# Antibody substitutions against a Porphyromonas DUF721 protein

A lysine set among phenylalanines marks a helical site on the target, a DUF721 domain-containing protein from Porphyromonas. The binder is an antibody Fv. Every structure and binding outcome here comes from computation, not experiment.

Target sequence: MKRYTSERVDALLNKMDDELPVLKAIKRQKALEEAWTKIPDKTLRQLEIKATINSDGVLILMCTSAVALDYVKRQRRFIEKFLFDFMLEWELSQIRMTLE

Starting design: VH: EVQLVESGGGLVQPGGSLRLSCAASGFKFKSTYMNWVRQAPGKGLEWVGQILYKGRGYTTHYAESVKGRFTISRDDSKNSLYLQMNSLKTEDTAVYYCARIRMFPPYGNYWGQGTTVTVSS VL: DIVMTQTPLSLSVTPGQPASISCKSSQSLLLSIDVNLLNWVLQKPGQSPQRLIYEASKRDSGVPDRFSGSGSGTDFTLKISRVEAEDVGVYYCMQLYPGYTFGQGTKLEIK

Backbone model:
């Protein structure tokens, strides 16, 4: 079991509340970018999507085309299930999908 | 280091009530889903229920076998998870664990040592 | 609730021999084309349950390659190609839609 490695990750995440808001926003965006690279759906990984998280924990997916938006909307449950668990410590609340 | 410590177990008659507590440390409790899981004597693990974090409205989910009788709550300021058990039945006899269960690496699962609830006449 | 059914419930294996455990769900666990919300978990004697396999077929970090998972939808299998003494314990399949549920468990023993 790799418990001691997970405990180090959790300890780091537990300390983030003490950081400046700007640093937390930067780390959250980096965490989102890393999580996106691990999504099991190849099409989602290859789409040009701007993904950000606002201050209320809303994941905003800004698509560059109507075709991309349609695909992302059809995958809503999958994206939500994966990202909300993978990025749990970042307290995502909901997903919003839109055209750029 | 991560710790989850359950308390509040005991002997209770059918129809009675009991409240379990779980104290957490070593991880960001306020951002985590928390679960109760039980194990009846000689049986396997049975998920009891789950409570989400504030950003998800503290939404709760329950196993059908306990729905309407058990209530999960949390106090993020005390890093504490609670299970209120009402209308207890003999089949609720089990060791009760609080647990943080994650679906994917690199995050690990954390379990307490459990607290024993015995429901008998 | 999604019902998870494991077979066998008990398995006694000579070291070095293979073992196979079946898990069936009452509803499809397929979230997308190739993603199933099913984990395999091992509870070794005196220890907390540990995740072995996630997404039905992916090994967790540090899990030996003798463990493999397969299946999709409602039928899943965990295989151990060569059982070792450290593999003893109770194996559970676990579905991860809300209302998380475990199979009954399969106790693996060395004979």
């Amino acid at each position: 079991m790799k418990r001691y490695t997970s405990e180090r990750v959790d300890a780091l995440l537990n300390k983030m509340d003490d950081e400046l808001p700007v640093l937390k926003a930067i780390k959250r965006q980096k965490a989102l970018e890393e999580a996106w690279t691990k999504i099991p759906d190849k099409t989602l990984r290859q789409l040009e999507i701007k993904a950000t998280i606002n201050s209320d924990g809303v994941l905003i997916l800004m698509c560059t085309s109507a075709v991309a938006l349609d695909y992302v909307k059809r995958q809503r449950r999958f994206i939500e299930k994966f990202l909300f668990d993978f990025m749990l410590e970042w307290e995502l609340s909901q997903i919003r999908m839109t055209l750029e | 280091e991560v710790q989850l410590v359950e308390s509040g177990g005991g002997l209770v008659q059918p129809g009675g009530s009991l409240r379990l507590s779980c104290a957490a440390s070593g991880f960001k409790f306020k951002s985590t889903y928390m679960n109760w899981v039980r194990q009846a004597p000689g049986k396997g693990l049975e998920w009891v229920g789950q409570i989400l974090y504030k950003g998800r409205g503290y939404t709760t989910h329950y196993a059908e076998s306990v729905k309407g009788r058990f209530t999960i709550s949390r106090d993020d300021s005390k890093n504490s998870l609670y299970l209120q058990m009402n209308s207890l039945k003999t089949e609720d006899t089990a060791v009760y664990y609080c647990a943080r269960i994650r679906m994917f690496p690199p995050y690990g699962n954390y379990w307490g040592q459990g607290t024993t609830v015995t429901v008998s006449s | 609730d999604i019902v998870m059914t494991q077979t066998p419930l008990s398995l006694s294996v000579t070291p070095g021999q293979p073992a196979s455990i079946s898990c069936k769900s009452s509803q499809s666990l397929l979230l997308s084309i190739d993603v199933n919300l099913l984990n395999w978990v091992l509870q070794k004697p005196g220890q907390s349950p540990q995740r072995l396999i996630y997404e039905a077929s992916k090994r967790d970090s540090g899990v030996p390659d003798r463990f493999s998972g397969s299946g999709s939808g409602t039928d899943f299998t965990l295989k151990i190609s060569r059982v070792e003494a450290e593999d003893v314990g109770v194996y559970y399949c676990m579905q991860l839609y809300p209302g998380y549920t475990f199979g009954q468990g399969t106790k693996l023993e060395i004979k």

Numbering is sequential along each chain. Binder residues carry the prefix VH or VL, and unprefixed residues belong to the target. Each step is compared with the template, the best design so far.

## The heavy-chain loops and their light-chain neighbours

Step 1. Is there any binding benefit from VH K28N + VH M103Y + VL S32I?

Result: None; the set is a predicted liability. In the template, VH K28 forms a salt bridge with D17, VH M103 meets K81 and D85, and VL S32 rests on F78. The variant cannot be placed reliably, and no single substitution can be blamed.

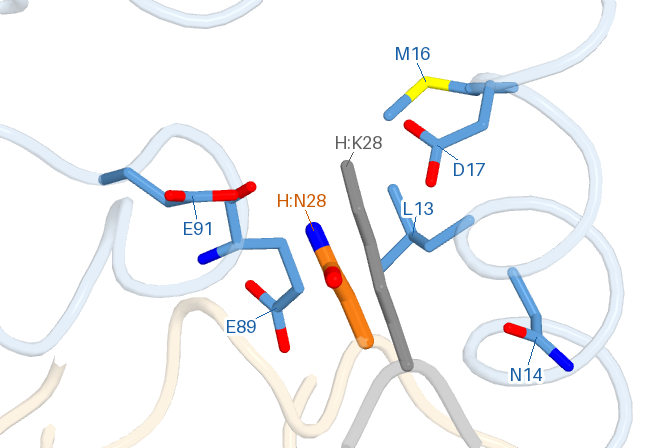
VH K28N laid onto the earlier pose near D17, E89 and E91, with the old side chain gray, the new one orange and target residues blue. Only one of the repeated predictions is pictured each time, with dashes for its possible hydrogen bonds; some don't hold up in repeat predictions, and the text doesn't count them.

Step 2. Should VH Y107I be considered a gain-of-binding variant?

Result: No, it is predicted to lose binding. This CDR-H3 tyrosine lies against V9 and F86 and hydrogen-bonds to the F86 backbone. The variant's pose is uncertain, but losing both ring and hydroxyl is a plausible cause.

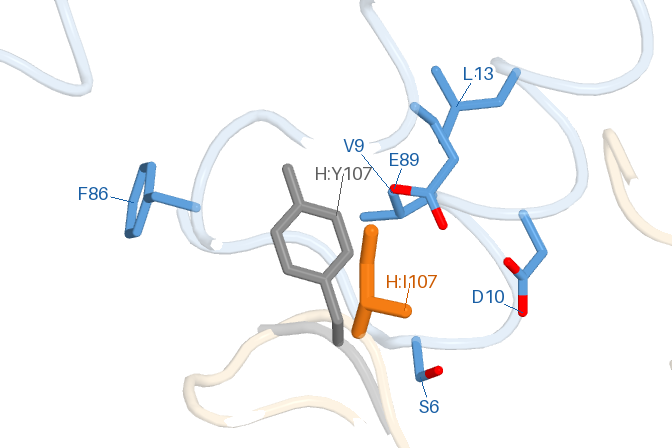
VH Y107I near V9 and F86.

Step 3. If you tried VH G55A, what outcome would you anticipate?

Result: A predicted improvement. In CDR-H2, glycine only grazes S93, whereas alanine sits against E91 and S93, and VH K30 gains a salt bridge with E91. The methyl group probably fills a small gap beside this target loop. VH G55A joins the template.

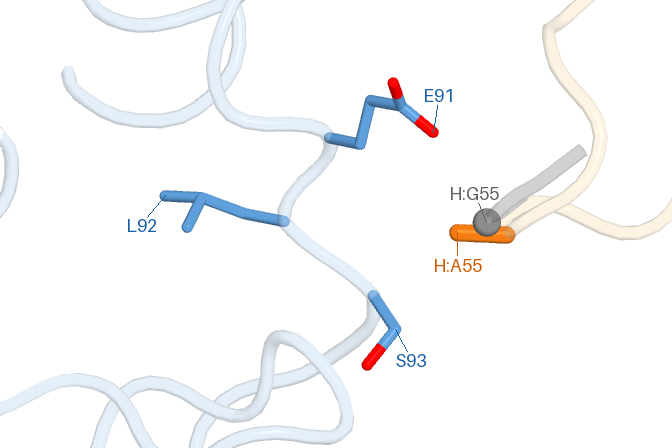
VH G55A beside E91, L92 and S93.

Step 4. Is binding better after VL L96E, or not?

Result: Better, yes, as modelled. The CDR-L3 leucine hydrogen-bonds to K81 through its backbone, while glutamate forms a salt bridge, suggesting that K81 favors a polar side chain nearby. CDR-H3 also gains contacts with K81, F86 and L88, as VH Y33 and VH Y53 leave L88. VL L96E is carried forward.

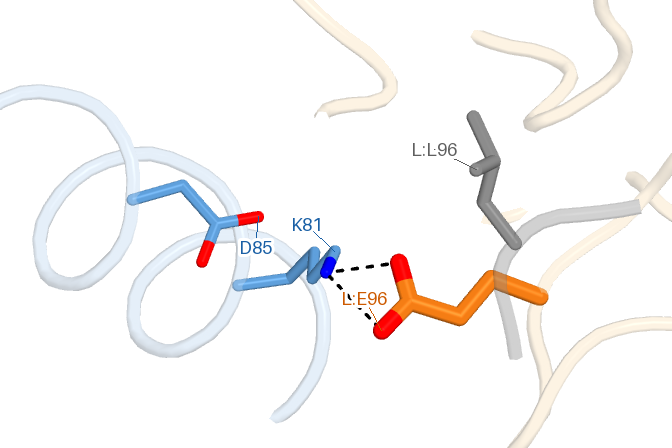
VL L96E with K81 and D85.

## The heavy chain and the target's acidic residues

Step 5. Does VH R100K make this a better binder?

Result: No, predicted binding is no different. The CDR-H3 arginine pairs with D10, and lysine finds no lasting partner. Either that bridge matters little, or new CDR-H2 contacts with L92 and S93 compensate. The template keeps arginine.

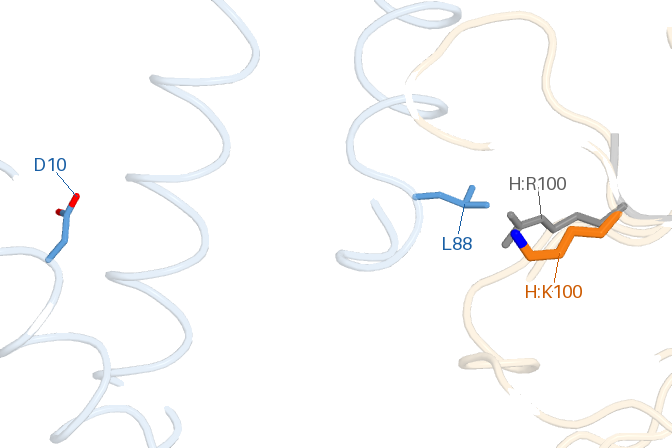
VH R100K with D10 and L88.

Step 6. How would binding shift if the binder took on VH K28R?

Result: It is not expected to shift. Arginine keeps this CDR-H1 position's bridge to D17 and also reaches E91 and the L13 backbone. However, it approaches the positive K24, and VH K30 loses its bridge to E91. Gains and costs may cancel, and the template stays.

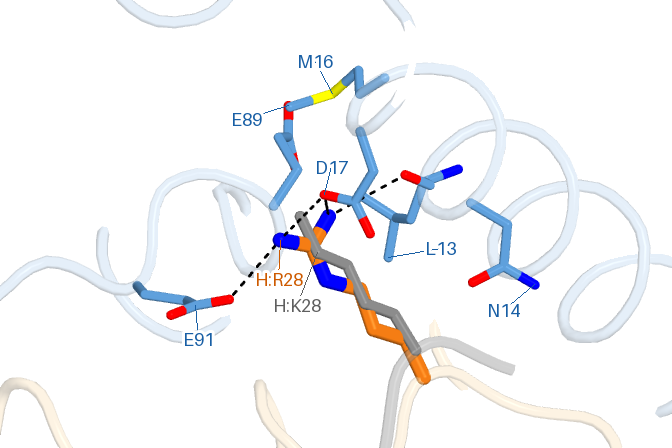
VH K28R near L13, D17 and E91.

Step 7. Does any binding benefit come from VH Y33R?

Result: None. It is a computed liability. The CDR-H1 tyrosine has no stable contact in this template, while arginine bridges to D85 but brings its positive charge near K81. Repulsion may outweigh the new pair, especially as VH F104 and VL L31 both lose contact with K81.

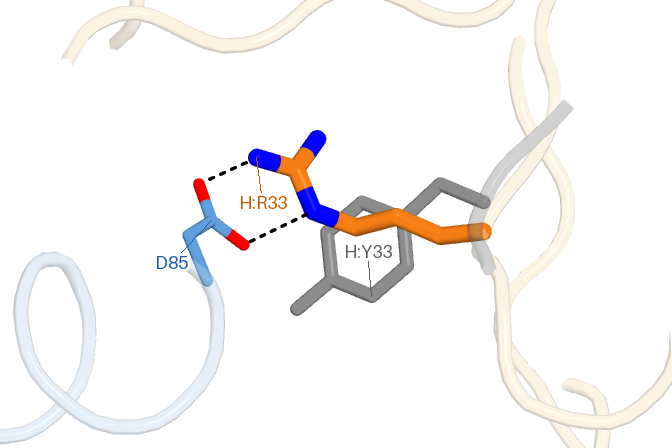
VH Y33R beside D85.

Step 8. Should VH K30R + VH T32N + VH G108E count as a gain-of-binding variant?

Result: No, predicted binding is neutral. VH position 30 still bridges to E91, and VH position 32 still meets L88. VH G108 only brushes S6, and glutamate there finds no regular partner. These contacts change little, and the set is not kept.

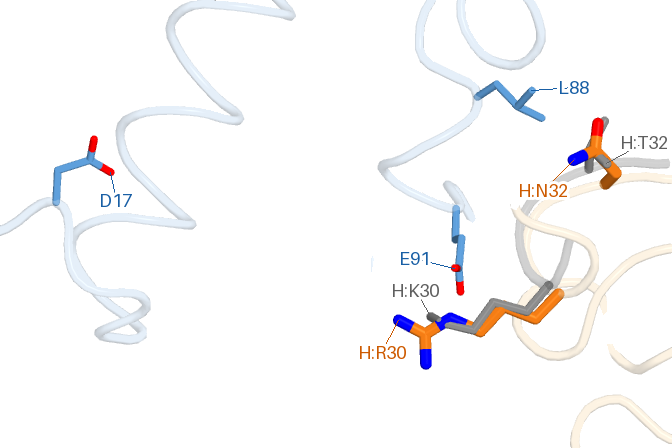
VH K30R + VH T32N with D17, L88 and E91.

Step 9. What would you anticipate for binding with VH R56S?

Result: A large predicted decline. The CDR-H2 arginine pairs with E80 and lies along F84 and S93. Serine holds none of these contacts, probably because it is too short to cover that surface. Salt bridges from VH K30 to E91 and from VH R102 to D85 also disappear.

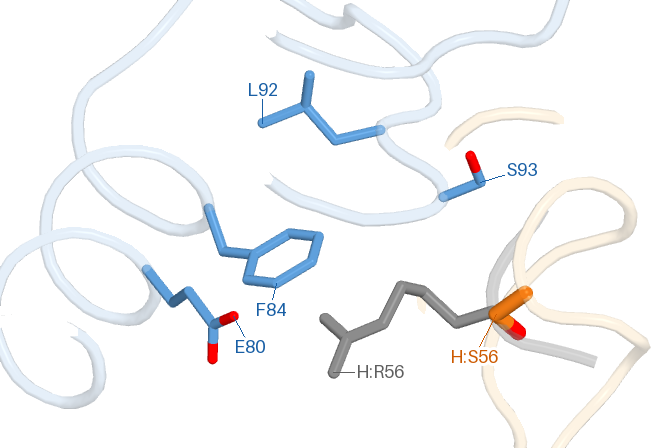
VH R56S with E80, F84 and S93.

Step 10. Is binding better after VH K30R + VH T32S + VH R102L, or not?

Result: Yes, predicted binding is better. VH R30 keeps the E91 bridge, and VH S32 eases away from L88. In CDR-H3, VH L102 gives up a salt bridge to D85 but still packs against D85 and L88, while VH Y33 gains a hydrogen bond to D85 and VH K28 a bridge to E91. Leucine may suit the nonpolar L88, but no substitution is isolated here. All three enter the template.

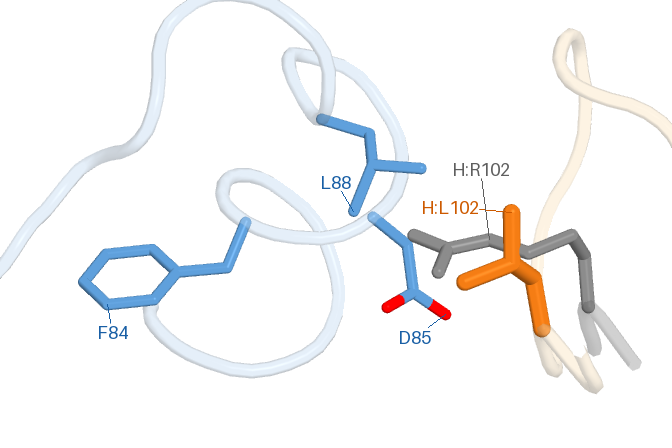
VH R102L with F84, D85 and L88.

## The light chain along the helix

Step 11. Does VL L37M make this a better binder?

Result: No, it is no different in the prediction. The CDR-L1 leucine skims K81, and methionine skims F78 and K81. Both appear peripheral, and new contacts from VH F104 and VL I33 bring no net benefit. Leucine stays.

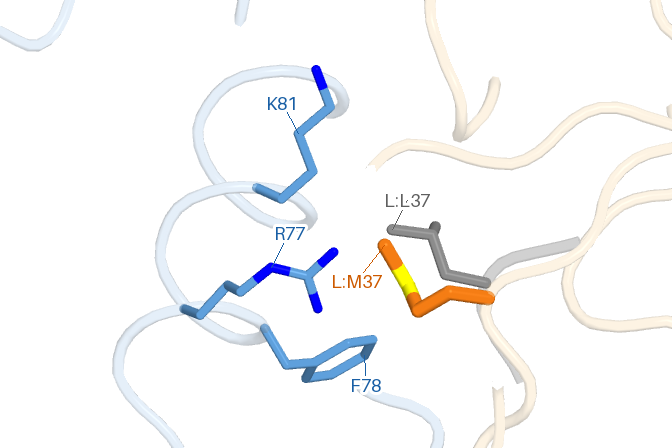
VL L37M near F78 and K81, with the old binder laid onto the new pose.

Step 12. How would binding shift with VL Y97L?

Result: No shift is predicted. Both side chains rest against R77 from CDR-L3, so this contact seems not to require an aromatic ring. The template retains tyrosine.

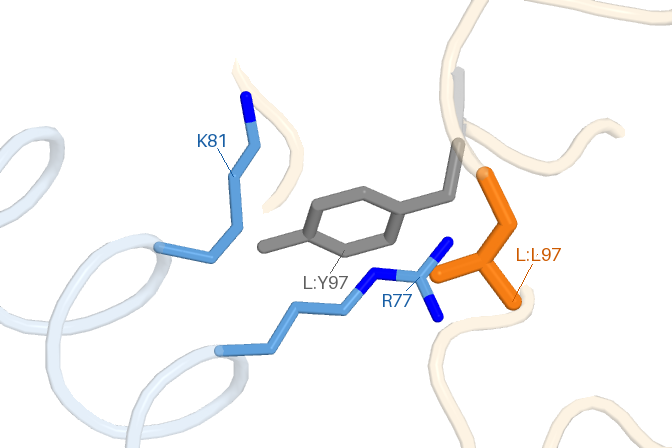
VL Y97L with R77 and K81.

## The helix face and the adjoining loop

Step 13. Is there any binding benefit from VH Y53N + VH F104L + VL L31K?

Result: None; predicted binding weakens. VH N53 loses the tyrosine's packing and backbone hydrogen bond at L92. VH L104 keeps F82 and D85 and adds F86, but loses K81 and a backbone hydrogen bond to D85. VL K31 only grazes Q75 and F78, where leucine lies against R77 and F78. Any of these losses could contribute.

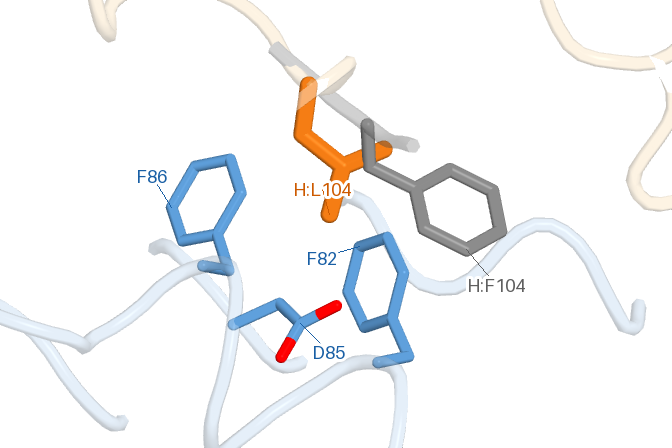
VH F104L near F82, D85 and F86, with the old binder laid onto the new pose.

Step 14. Should VH R56D be considered a gain-of-binding variant?

Result: No, it loses binding in the model. Aspartate gives up arginine's contacts with E80 and F84 and scarcely reaches S93. Like serine, it is probably too short, and its negative charge cannot pair with E80.

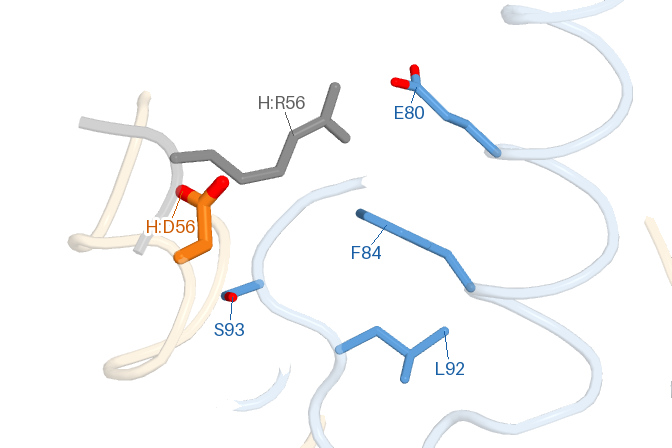
VH R56D with E80, F84 and S93.

Step 15. If you tried VL E96W, what would you anticipate?

Result: Essentially no predicted change. Tryptophan keeps glutamate's packing against K81 without the salt bridge, and VL Y100 now hydrogen-bonds to that lysine. This substitute polar partner may explain why the bridge is dispensable. Glutamate remains in the template.

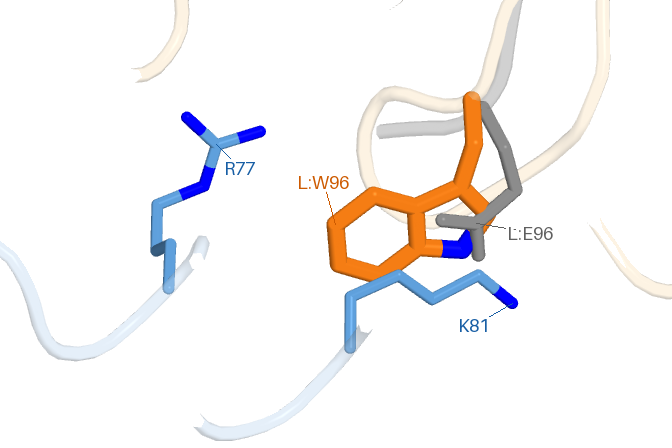
VL E96W near R77 and K81, with the old binder laid onto the new pose.

Step 16. Is binding better after VH K28N alone, or not?

Result: Not better; it is predicted to be unchanged. In this template the lysine engages E89 and bridges to E91, while asparagine hardly reaches E89. Those contacts appear expendable, though lysine stays. This points to the other substitutions as the trouble in step 1, but only tentatively, because the templates differ.

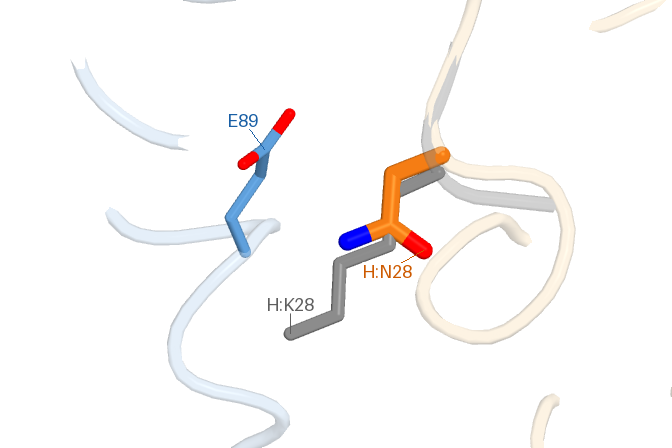
VH K28N beside E89, with the old binder laid onto the new pose.

Step 17. Does VH R56M make this a better binder?

Result: No, its computed binding is about the same. Methionine loses E80 and S93 but still lies on F84. Elsewhere, VH Y33 gains hydrogen bonds to the target backbone, and the CDR-H1 bridges to E91 are lost. A long, flexible chain against F84 seems to matter more than charge. Arginine is retained.

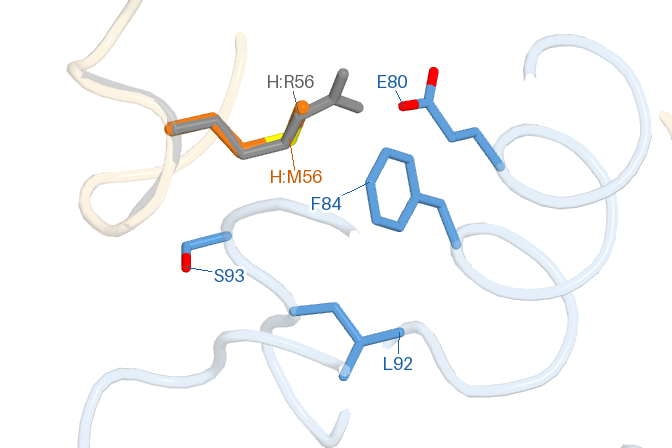
VH R56M with E80, F84 and S93.

Step 18. How would binding shift if the binder took on VH R56Y?

Result: It is expected to weaken. Tyrosine replaces the E80 salt bridge with a hydrogen bond and touches F84, S93 and Q94. These contacts do not explain the decline, though a rigid ring may fit less well than arginine or methionine.

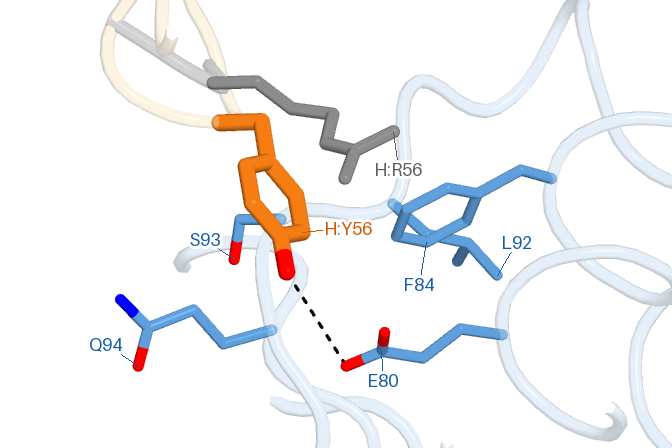
VH R56Y with E80, F84, S93 and Q94.

## The whole interface

The best design carries VH K30R + VH T32S + VH G55A + VH R102L + VL L96E. Its predicted binding is far better than that of the start, and its interface is modelled with confidence.

Final design: VH: EVQLVESGGGLVQPGGSLRLSCAASGFKFRSSYMNWVRQAPGKGLEWVGQILYKARGYTTHYAESVKGRFTISRDDSKNSLYLQMNSLKTEDTAVYYCARILMFPPYGNYWGQGTTVTVSS VL: DIVMTQTPLSLSVTPGQPASISCKSSQSLLLSIDVNLLNWVLQKPGQSPQRLIYEASKRDSGVPDRFSGSGSGTDFTLKISRVEAEDVGVYYCMQEYPGYTFGQGTKLEIK

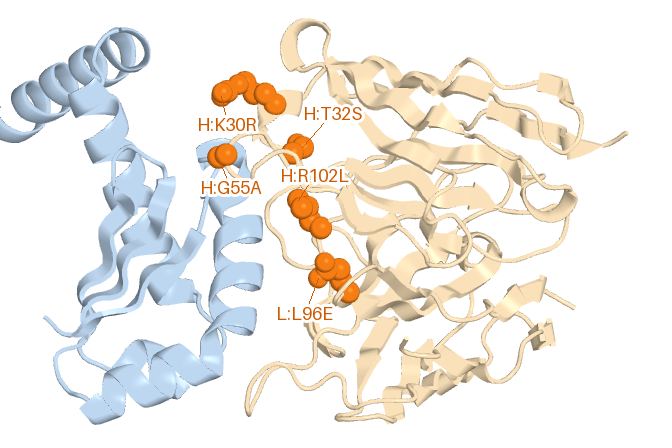
The final complex, with the target pale blue, the binder pale orange and side chains that differ from the start as orange spheres.

The predictions favor nonpolar cover along the target helix. VH F104 meets F82, VH Y107 spans F86 to E89, VH L102 meets L88, and VL L31 lies on F78, although only VH Y107 among these is tested alone. Beside that cover, K81 appears to want a polar partner such as VL E96.

Toward the adjoining loop, the predictions favor alanine over glycine at VH 55 and a long, flexible arginine or methionine at VH 56 against F84, with VH Y53 holding the L92 backbone. VH positions 28 and 100 and VL positions 37 and 97 tolerate the single substitutions tried.

For predicted binding, the changes to avoid are a short side chain or tyrosine at VH 56, isoleucine at VH 107, and arginine at VH 33, where a salt bridge to D85 comes with a like charge beside K81.